Designing an antibody Fv against a DUF952 protein from Cytophagia

The site on this DUF952 domain-containing protein mixes glutamates and a lysine with prolines, alanines and aromatic rings. A binder has to cover the nonpolar patches while leaving the charged and polar groups either a partner or access to water. All structures and binding effects described here are computed, and none has been measured in a lab.

Target sequence: MIYHIVTPEQWAPFEYAPSYKSETFDTETFIHCSTQTQIAGVLERYYGGTANLLLMHIDESRLTSPLLYEPAPNGTELFPHVYGPINSEAIVELGWLKKEGKIL

Starting Fv: VH: EVQLVQSGAEVKKPGSSVKVSCKASGGTFKDLTFSWVRQAPGQGLEWMGVIVLINGVTNYAQKFQGRVTITADESTSTAYMELSSLRSEDTAVYYCARRDISKSSPLIDYWGQGTLVTVSS VL: NFMLTQPHSVSESPGKTVTISCTRSSGNIGSYPVQWYQQRPGSAPTTVIYENDKRPSGVPDRFSGSIDSSSNSASLTISGLKTEDEADYYCQSYDLSSRSQVFGGGTKLTVL

Computed backbone of the complex, before any changes:
């Protein structure tokens, strides 16, 4: 199981779509994901000021795009990167990670 | 002054098709989704499908897959629903409903007035 | 895929309070926001509650919504019932697995 953090606004265009693309996909060609243990660190580093966040649960066995574990540009820790759209069958849960400023 | 105005009532024979229009006024058309929901006489609301205008995505309820087509024309601010291979059980009022996805809520803020489609031999 | 189950009908006297339930058959009621629609005879539906408990502009505050995780249900509560509240009421949610909207079967409210 890998995870992807989105705002409600970022998710809304893809609610009915056969696949999902992140906002940075067109420039980076992959989607940034996290393992379960990496979620807290990503939330703290990048989303401290964001009041509402959803957590996408992705079944990696159902992915149709390549999954590679790669370091961030300035780090050594390996993060899951999905090189292509995330097909809708791989998205098995969408829940609140943070709502009205409160981590859930 | 947002409005959704649907095309008029239709009487159809079994095996034919119907295309219902839903003209939107007000707002930014490409920020909208349009859902189509039908209601048979004395029955509840039944979701048929949706079009998301910003990316052209459509999705249909499994029951209607292969018989329903939802489209839109940005130049006329009009959404369409076409249902083919009509049967008597397709007799219903057909509603369009819109959501503005630029807002972070699931609010359907406007419904069309409904279009009665009667399928009889 | 899940279903939303509502009572077929409820009735109550003017001035009283009624609660209409909406039970989700599988998964958590809290996974997606619940909406409520009112439909008077011969009319299109209108939204009375969105996002579980919020009212659109123009909806009286005697309409309220809630969710209950222990019973896996949503509720529409109408206090100070008026004869104009006599209508059909539908709950609605979203099914991630099918990317589809799901409506409850509807509840006929009679105000006696």
């Amino acid at each position: 199981m890998i995870y992807h953090i989105v705002t409600p606004e970022q998710w809304a265009p893809f609610e009915y779509a056969p696949s999902y693309k992140s906002e940075t996909f067109d420039t980076e060609t992959f989607i940034h994901c996290s393992t379960q243990t990496q979620i807290a660190g990503v939330l703290e580093r990048y989303y401290g000021g964001t009041a509402n966040l959803l957590l996408m649960h992705i079944d990696e066995s159902r992915l149709t795009s390549p999954l590679l574990y790669e370091p961030a540009p300035n780090g050594t820790e390996l993060f899951p990167h999905v090189y292509g759209p995330i097909n809708s069958e791989a998205i098995v849960e969408l829940g609140w990670l943070k709502k009205e400023g409160k981590i859930l | 002054e947002v409005q959704l105005v649907q095309s008029g009532a239709e009487v159809k024979k079994p095996g034919s098709s119907v295309k219902v229009s839903c003209k939107a006024s007000g707002g930014t058309f490409k920020d909208l989704t349009f859902s189509w929901v039908r209601q048979a006489p004395g029955q509840g609301l039944e979701w048929m499908g949706v079009i998301v205008l910003i990316n052209g995505v459509t999705n249909y309820a499994q029951k209607f897959q292969g018989r329903v087509t939802i489209t839109a024309d940005e130049s006329t601010s009009t959404a369409y629903m076409e249902l083919s291979s009509l049967r008597s059980e397709d007799t219903a009022v057909y509603y369009c409903a819109r959501r503005d996805i630029s807002k972070s809520s699931p609010l359907i803020d406007y419904w069309g007035q409904g279009t009665l489609v009667t399928v009889s031999s | 895929n899940f279903m939303l189950t509502q009572p077929h009908s409820v009735s109550e006297s003017p001035g009283k309070t009624v609660t209409i339930s909406c039970t989700r058959s599988s998964g958590n009621i809290g996974s997606y926001p619940v909406q409520w629609y009112q439909q008077r005879p011969g009319s299109a539906p209108t939204t009375v509650i969105y996002e579980n408990d919020k009212r659109p502009s123009g909806v009286p505050d005697r309409f309220s919504g809630s969710i209950d995780s222990s019973s896996n249900s949503a509720s529409l509560t109408i206090s100070g019932l008026k004869t104009e509240d006599e209508a059909d009421y539908y709950c609605q949610s979203y099914d991630l697995s099918s990317r589809s909207q799901v409506f409850g079967g509807g509840t006929k409210l009679t105000v006696l």

HC and LC mark the binder's heavy and light chains, each numbered sequentially rather than by an antibody scheme. In the starting model, CDR-H2 and CDR-L3 surround target Y16, while CDR-H3 lies along the helical stretch carrying target E9, P13 and E15. Each variant is made from, and compared with, the best design so far.

1. LC P33E replaces a CDR-L1 proline that has no steady contact with the target. The modelled interface improves, and the swap is kept. The glutamate forms a salt bridge with target K99 and rests against target W96, while neighbouring LC Y32 gains a hydrogen bond to the backbone of target L94. Giving the lysine an acidic partner probably accounts for much of the gain.

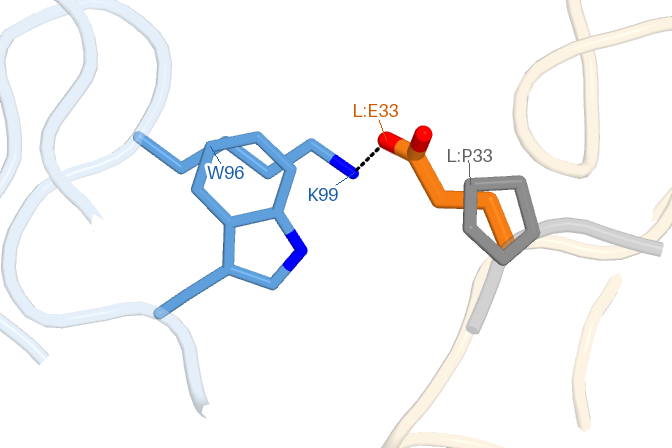
LC P33E, with the old side chain in gray, the new one in orange and target W96 and K99 in blue. Each close-up shows one of several predicted models, with close polar atoms joined by dashes; the text counts only contacts that most of the models share.

2. HC I101T and HC S104T change CDR-H3 together. The isoleucine packs against target A12 and P13, and the serine touches and hydrogen-bonds to target E9. This variant is a far poorer predicted binder. HC T101 only grazes target A12, and HC T104 touches target E9 without the hydrogen bond. Lost nonpolar cover and the lost bond could both contribute, but their effects cannot be separated.

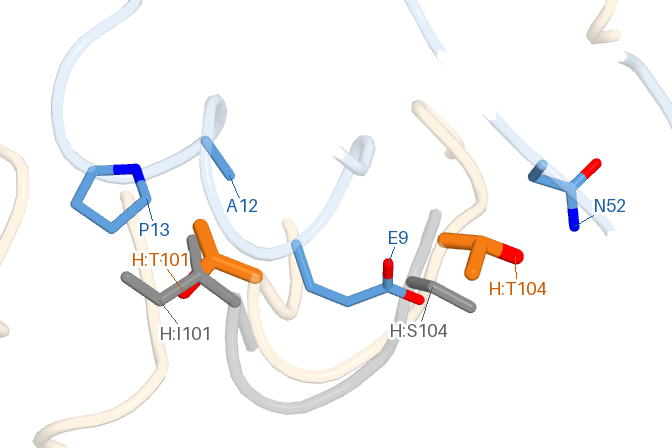
HC I101T and HC S104T beside target E9, A12 and P13.

3. HC R99W swaps the CDR-H3 arginine that forms a salt bridge with target E15. The change is predicted to destabilize the complex severely. No reliable pose emerges, so the new contacts are unknown. A bulky, neutral indole presumably cannot stand in for a flexible cation facing a carboxylate.

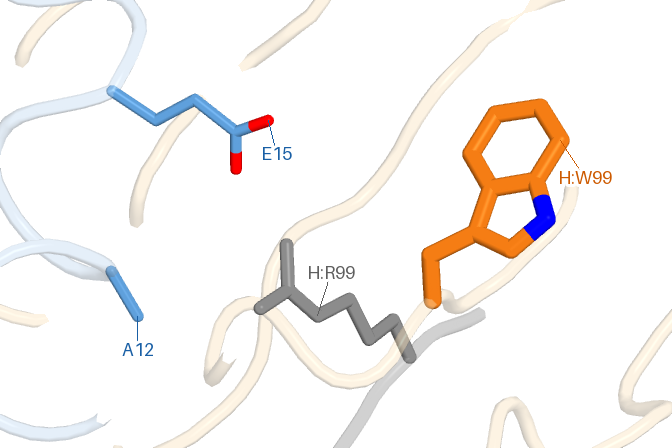
HC R99W laid onto the earlier design's pose, with target A12 and E15.

4. HC S104F comes with LC Y32I. The serine hydrogen-bonds to target E9, while the tyrosine lies against target L94 and bonds to its backbone. The modelled interface deteriorates sharply. The phenylalanine contacts target P8 and E9, the isoleucine hardly reaches target L94, and both hydrogen bonds disappear. Elsewhere, target K99 pairs with LC E51 but also approaches the like-charged LC K54, and HC W47 and HC I101 lose some packing. The interface seems to shift, though neither swap can be blamed alone.

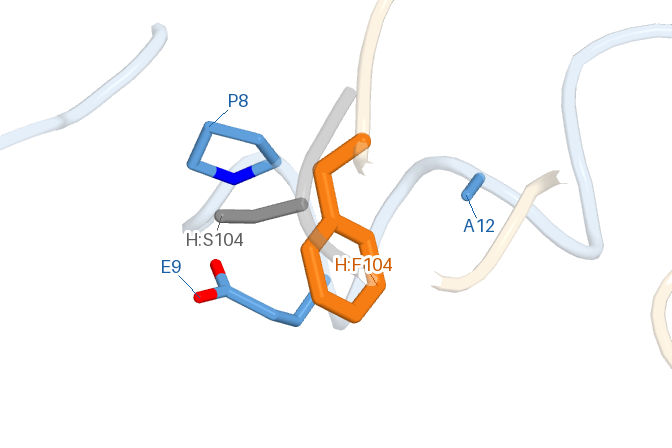
HC S104F with target P8, E9 and A12.

5. LC Y32N alone replaces the same CDR-L1 tyrosine at target L94. Predicted binding is essentially unchanged, and the tyrosine stays. The asparagine makes no lasting contact, which suggests that the tyrosine's packing and hydrogen bond add little.

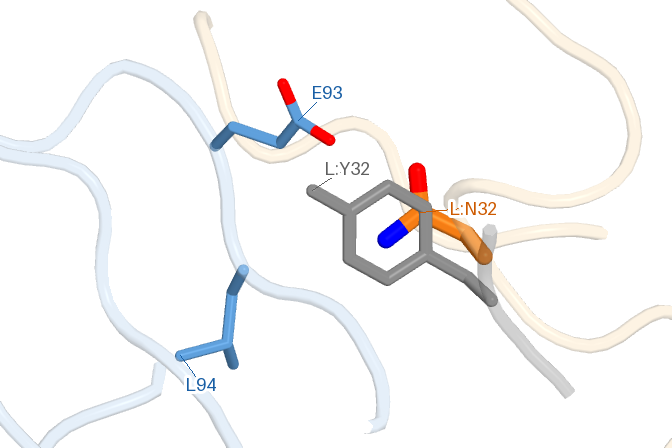
LC Y32N near target E93 and L94.

6. HC L32F alters a CDR-H1 residue with no steady target contact, and LC Q101E alters a CDR-L3 glutamine that touches and hydrogen-bonds to target Y16. The pair is superior by the score, and both carry forward. The phenylalanine stays off the target, and the glutamate keeps the glutamine's contacts. HC S104 gains packing against target P8, while HC W47, LC Y32 and LC E33 lose some. A carboxylate may accept the tyrosine's hydrogen bond more strongly, or the phenylalanine may support the loops, but the contacts do not settle it.

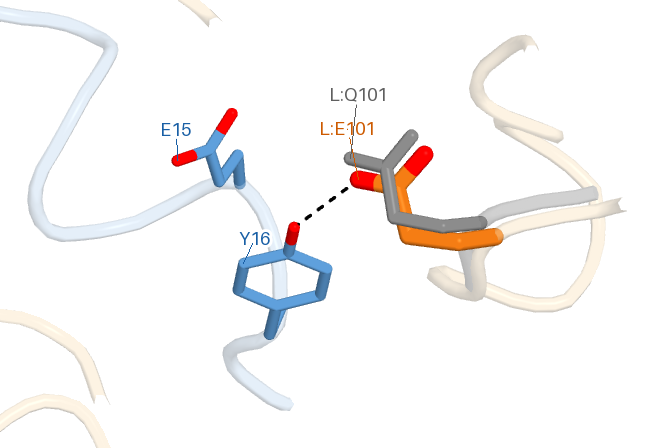
LC Q101E with target E15 and Y16.

7. LC R99V replaces a CDR-L3 arginine that lies against target Y16 and S88 and hydrogen-bonds to the latter's backbone. The swap is predicted to weaken binding greatly, and the binder can no longer be placed with confidence. Valine has neither the reach nor the side-chain donors of arginine, which is the likely cause.

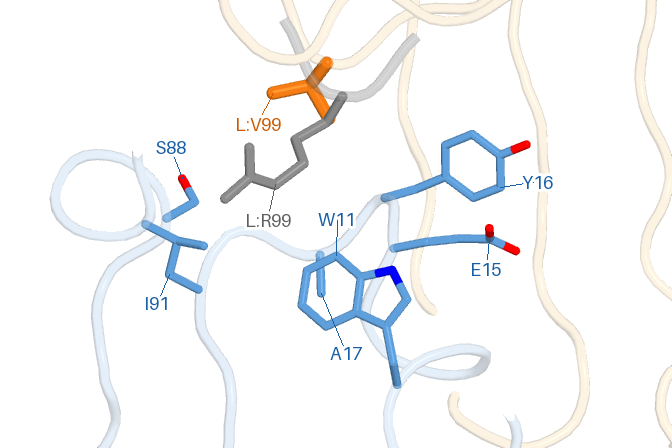
LC R99V overlaid on the earlier design's pose, among target W11, Y16, S88 and I91.

8. LC E101I puts a branched hydrocarbon where the glutamate bonds to target Y16. The result is a poorer predicted binder. Isoleucine still packs against the tyrosine but cannot hydrogen-bond to it, and a new bond between HC S104 and target E9 apparently does not compensate.

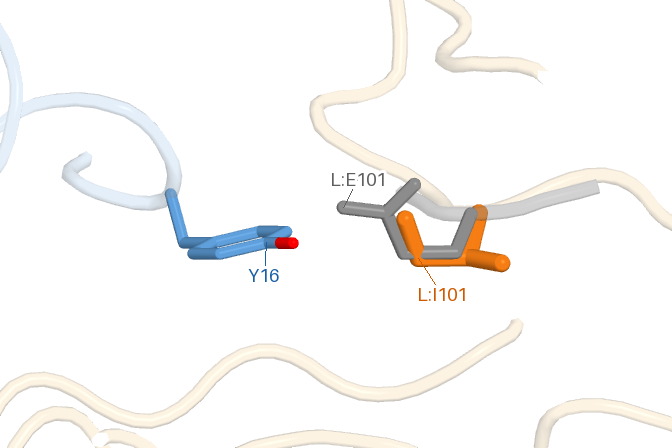
LC E101I next to target Y16.

9. LC E101P exchanges that same partner of target Y16 for proline. By the score, it is far inferior. Proline scarcely meets the tyrosine, which loses its packing with LC Y94 and picks up HC V52, HC N59 and HC R99. LC L96 also leaves target W11. Beyond removing the hydrogen bond, proline probably distorts CDR-L3.

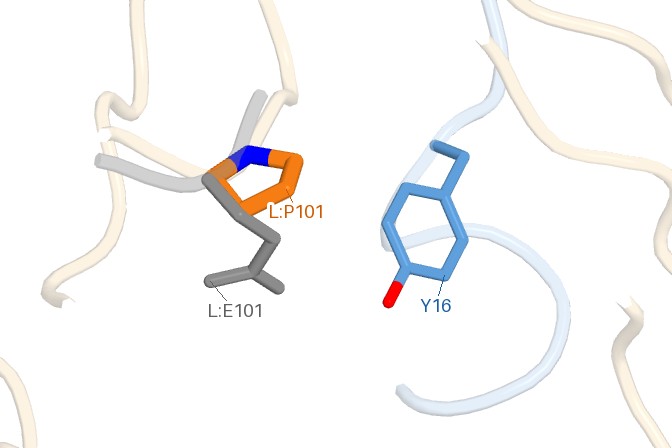
LC E101P next to target Y16.

10. HC I101V trims a carbon from the isoleucine resting on target A12. The modelled interface deteriorates. Valine still contacts that alanine, so the contacts offer no clear explanation, although the shorter side chain may fill the space less well.

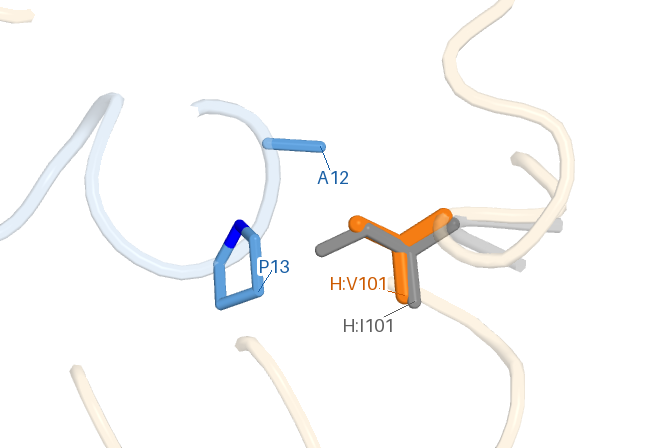
HC I101V with target A12 and P13.

11. LC R99E reverses the charge of the arginine spanning target Y16 and S88. Predicted binding weakens drastically, with no dependable pose. Glutamate cannot donate a hydrogen bond to a backbone carbonyl and may be repelled by the site's acids. Since neutral valine also fares badly, losing the arginine is probably the main cost.

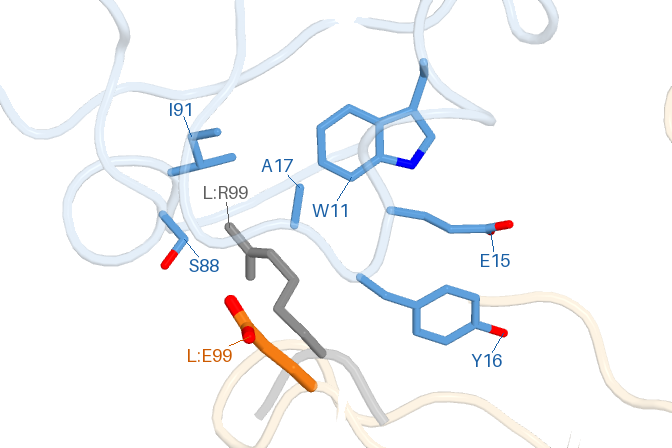
LC R99E laid onto the earlier design's pose, with target E15, Y16 and S88.

12. LC E101K places a cation where the glutamate touches and bonds to target Y16. This is predicted to destabilize the complex. Lysine keeps both interactions and adds a salt bridge to target E15, and HC W47 regains contact with target Y16. However, LC Y94 loses its packing against target Y16, as does LC L96 against target W11. Accommodating the longer side chain may cost the loop more than the new ion pair returns.

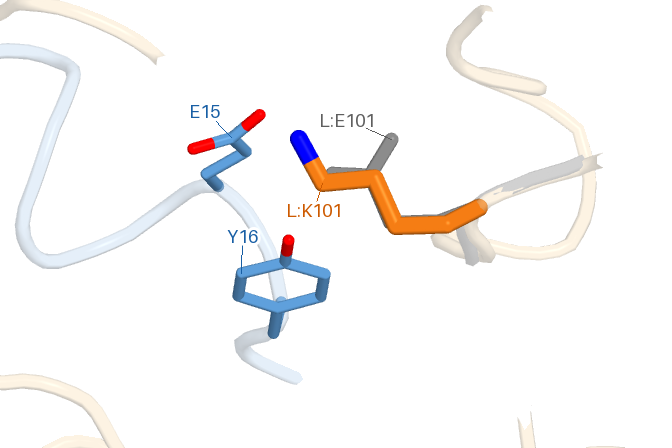
LC E101K with target E15 and Y16.

13. LC S31T adds a methyl to a CDR-L1 serine that just brushes target L94. The modelled interface holds level, and the serine is retained. Threonine only skims target L94 and W96, probably too lightly to matter.

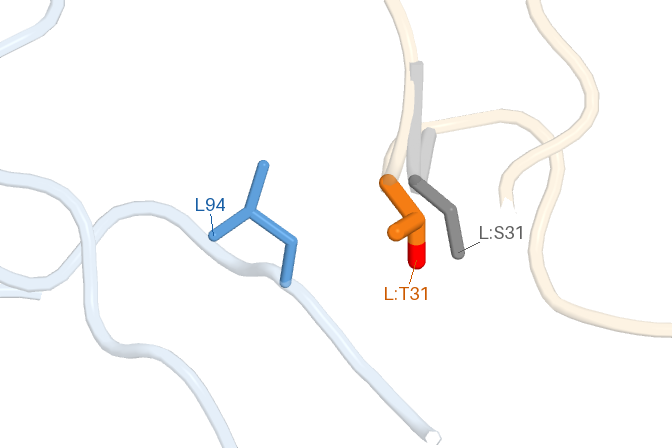
LC S31T near target L94.

14. HC S104G removes the side chain of a serine that now contacts target P8 and E9 and bonds to the latter's backbone. The swap is predicted to strengthen binding and joins the best design so far. Glycine only grazes target P8, E9 and A12, but packing returns elsewhere: HC I101 on target P13, LC Y32 on target L94 and LC E33 on target W96. A smaller, more flexible residue may let the Fv settle more snugly. That would fit the threonine and phenylalanine results, though each of those included another swap.

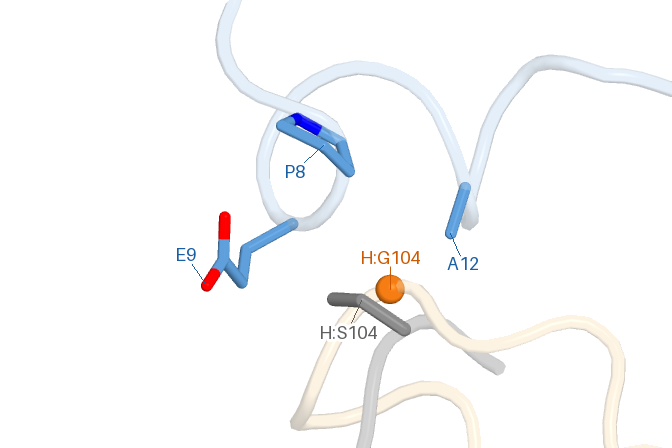
HC S104G with target P8, E9 and A12.

15. HC I108K puts a charge at a CDR-H3 position with no steady target contact. The variant is a much poorer predicted binder. Lysine also stays off the target, yet LC E33 loses its salt bridge to target K99, LC L96 leaves target W11, and LC R99 trades its backbone bond at target S88 for a side-chain one. These distant changes suggest that the isoleucine supports the loop or the pairing of the chains.

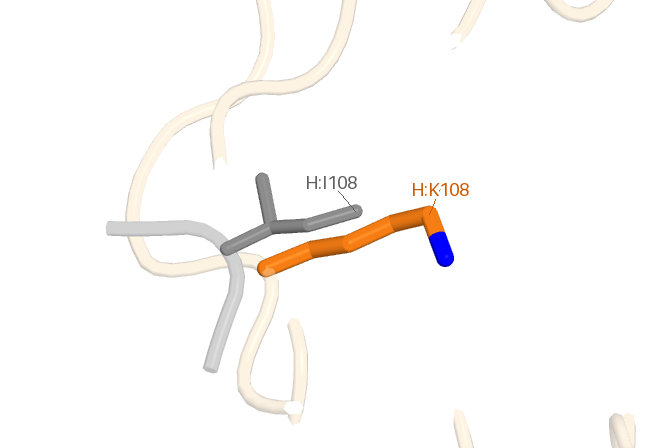
HC I108K, with no target residue close enough to draw.

16. HC S105D introduces an acid at another CDR-H3 position lacking steady target contact. Predicted binding stays about the same, and the swap is not adopted. The aspartate finds no partner on the target and probably faces solvent.

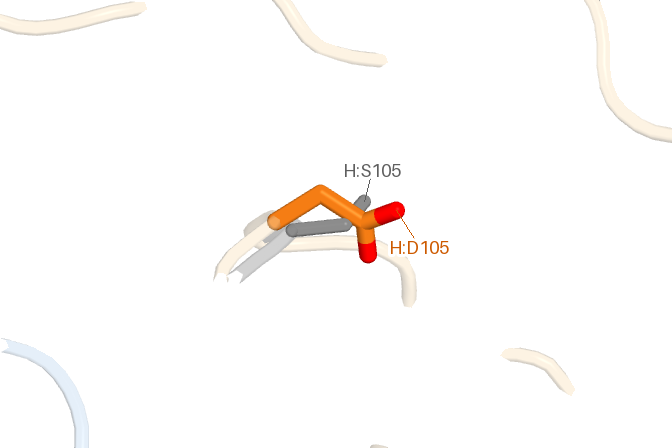
HC S105D, with no target residue near enough to show.

The best design overall is variant 14, which carries HC L32F, HC S104G, LC P33E and LC Q101E. It is a far better predicted binder than the start, and its interface is modelled with confidence.

Final Fv: VH: EVQLVQSGAEVKKPGSSVKVSCKASGGTFKDFTFSWVRQAPGQGLEWMGVIVLINGVTNYAQKFQGRVTITADESTSTAYMELSSLRSEDTAVYYCARRDISKGSPLIDYWGQGTLVTVSS VL: NFMLTQPHSVSESPGKTVTISCTRSSGNIGSYEVQWYQQRPGSAPTTVIYENDKRPSGVPDRFSGSIDSSSNSASLTISGLKTEDEADYYCQSYDLSSRSEVFGGGTKLTVL

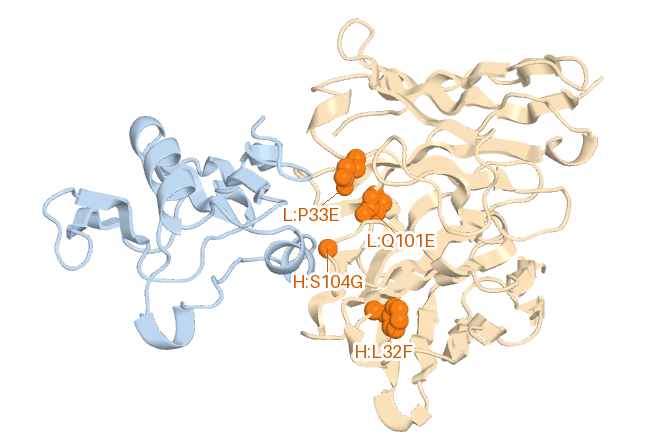
The whole final complex, with the target in pale blue, the binder in pale orange and side chains that differ from the start as orange spheres.

For this target, the predictions favor arginine at HC 99 to pair with target E15, and at LC 99 to reach across target Y16 to the backbone of target S88. Target Y16 is also enclosed by HC V50, HC V57 and LC Y94, and is best served by a hydrogen-bonding residue at LC 101 that preserves the surrounding packing. Glutamate outperforms isoleucine, proline and lysine there.

Along the target's helix, the models prefer isoleucine at HC 101 over target A12 and P13, with glycine at HC 104. At target W96 and K99 they favor glutamate at LC 33, and LC K54 pairs with target E100 alongside. They argue against replacing either arginine, shortening HC I101, putting proline at LC 101 or introducing lysine at HC 108, and against adding a salt bridge at the expense of neighbouring packing.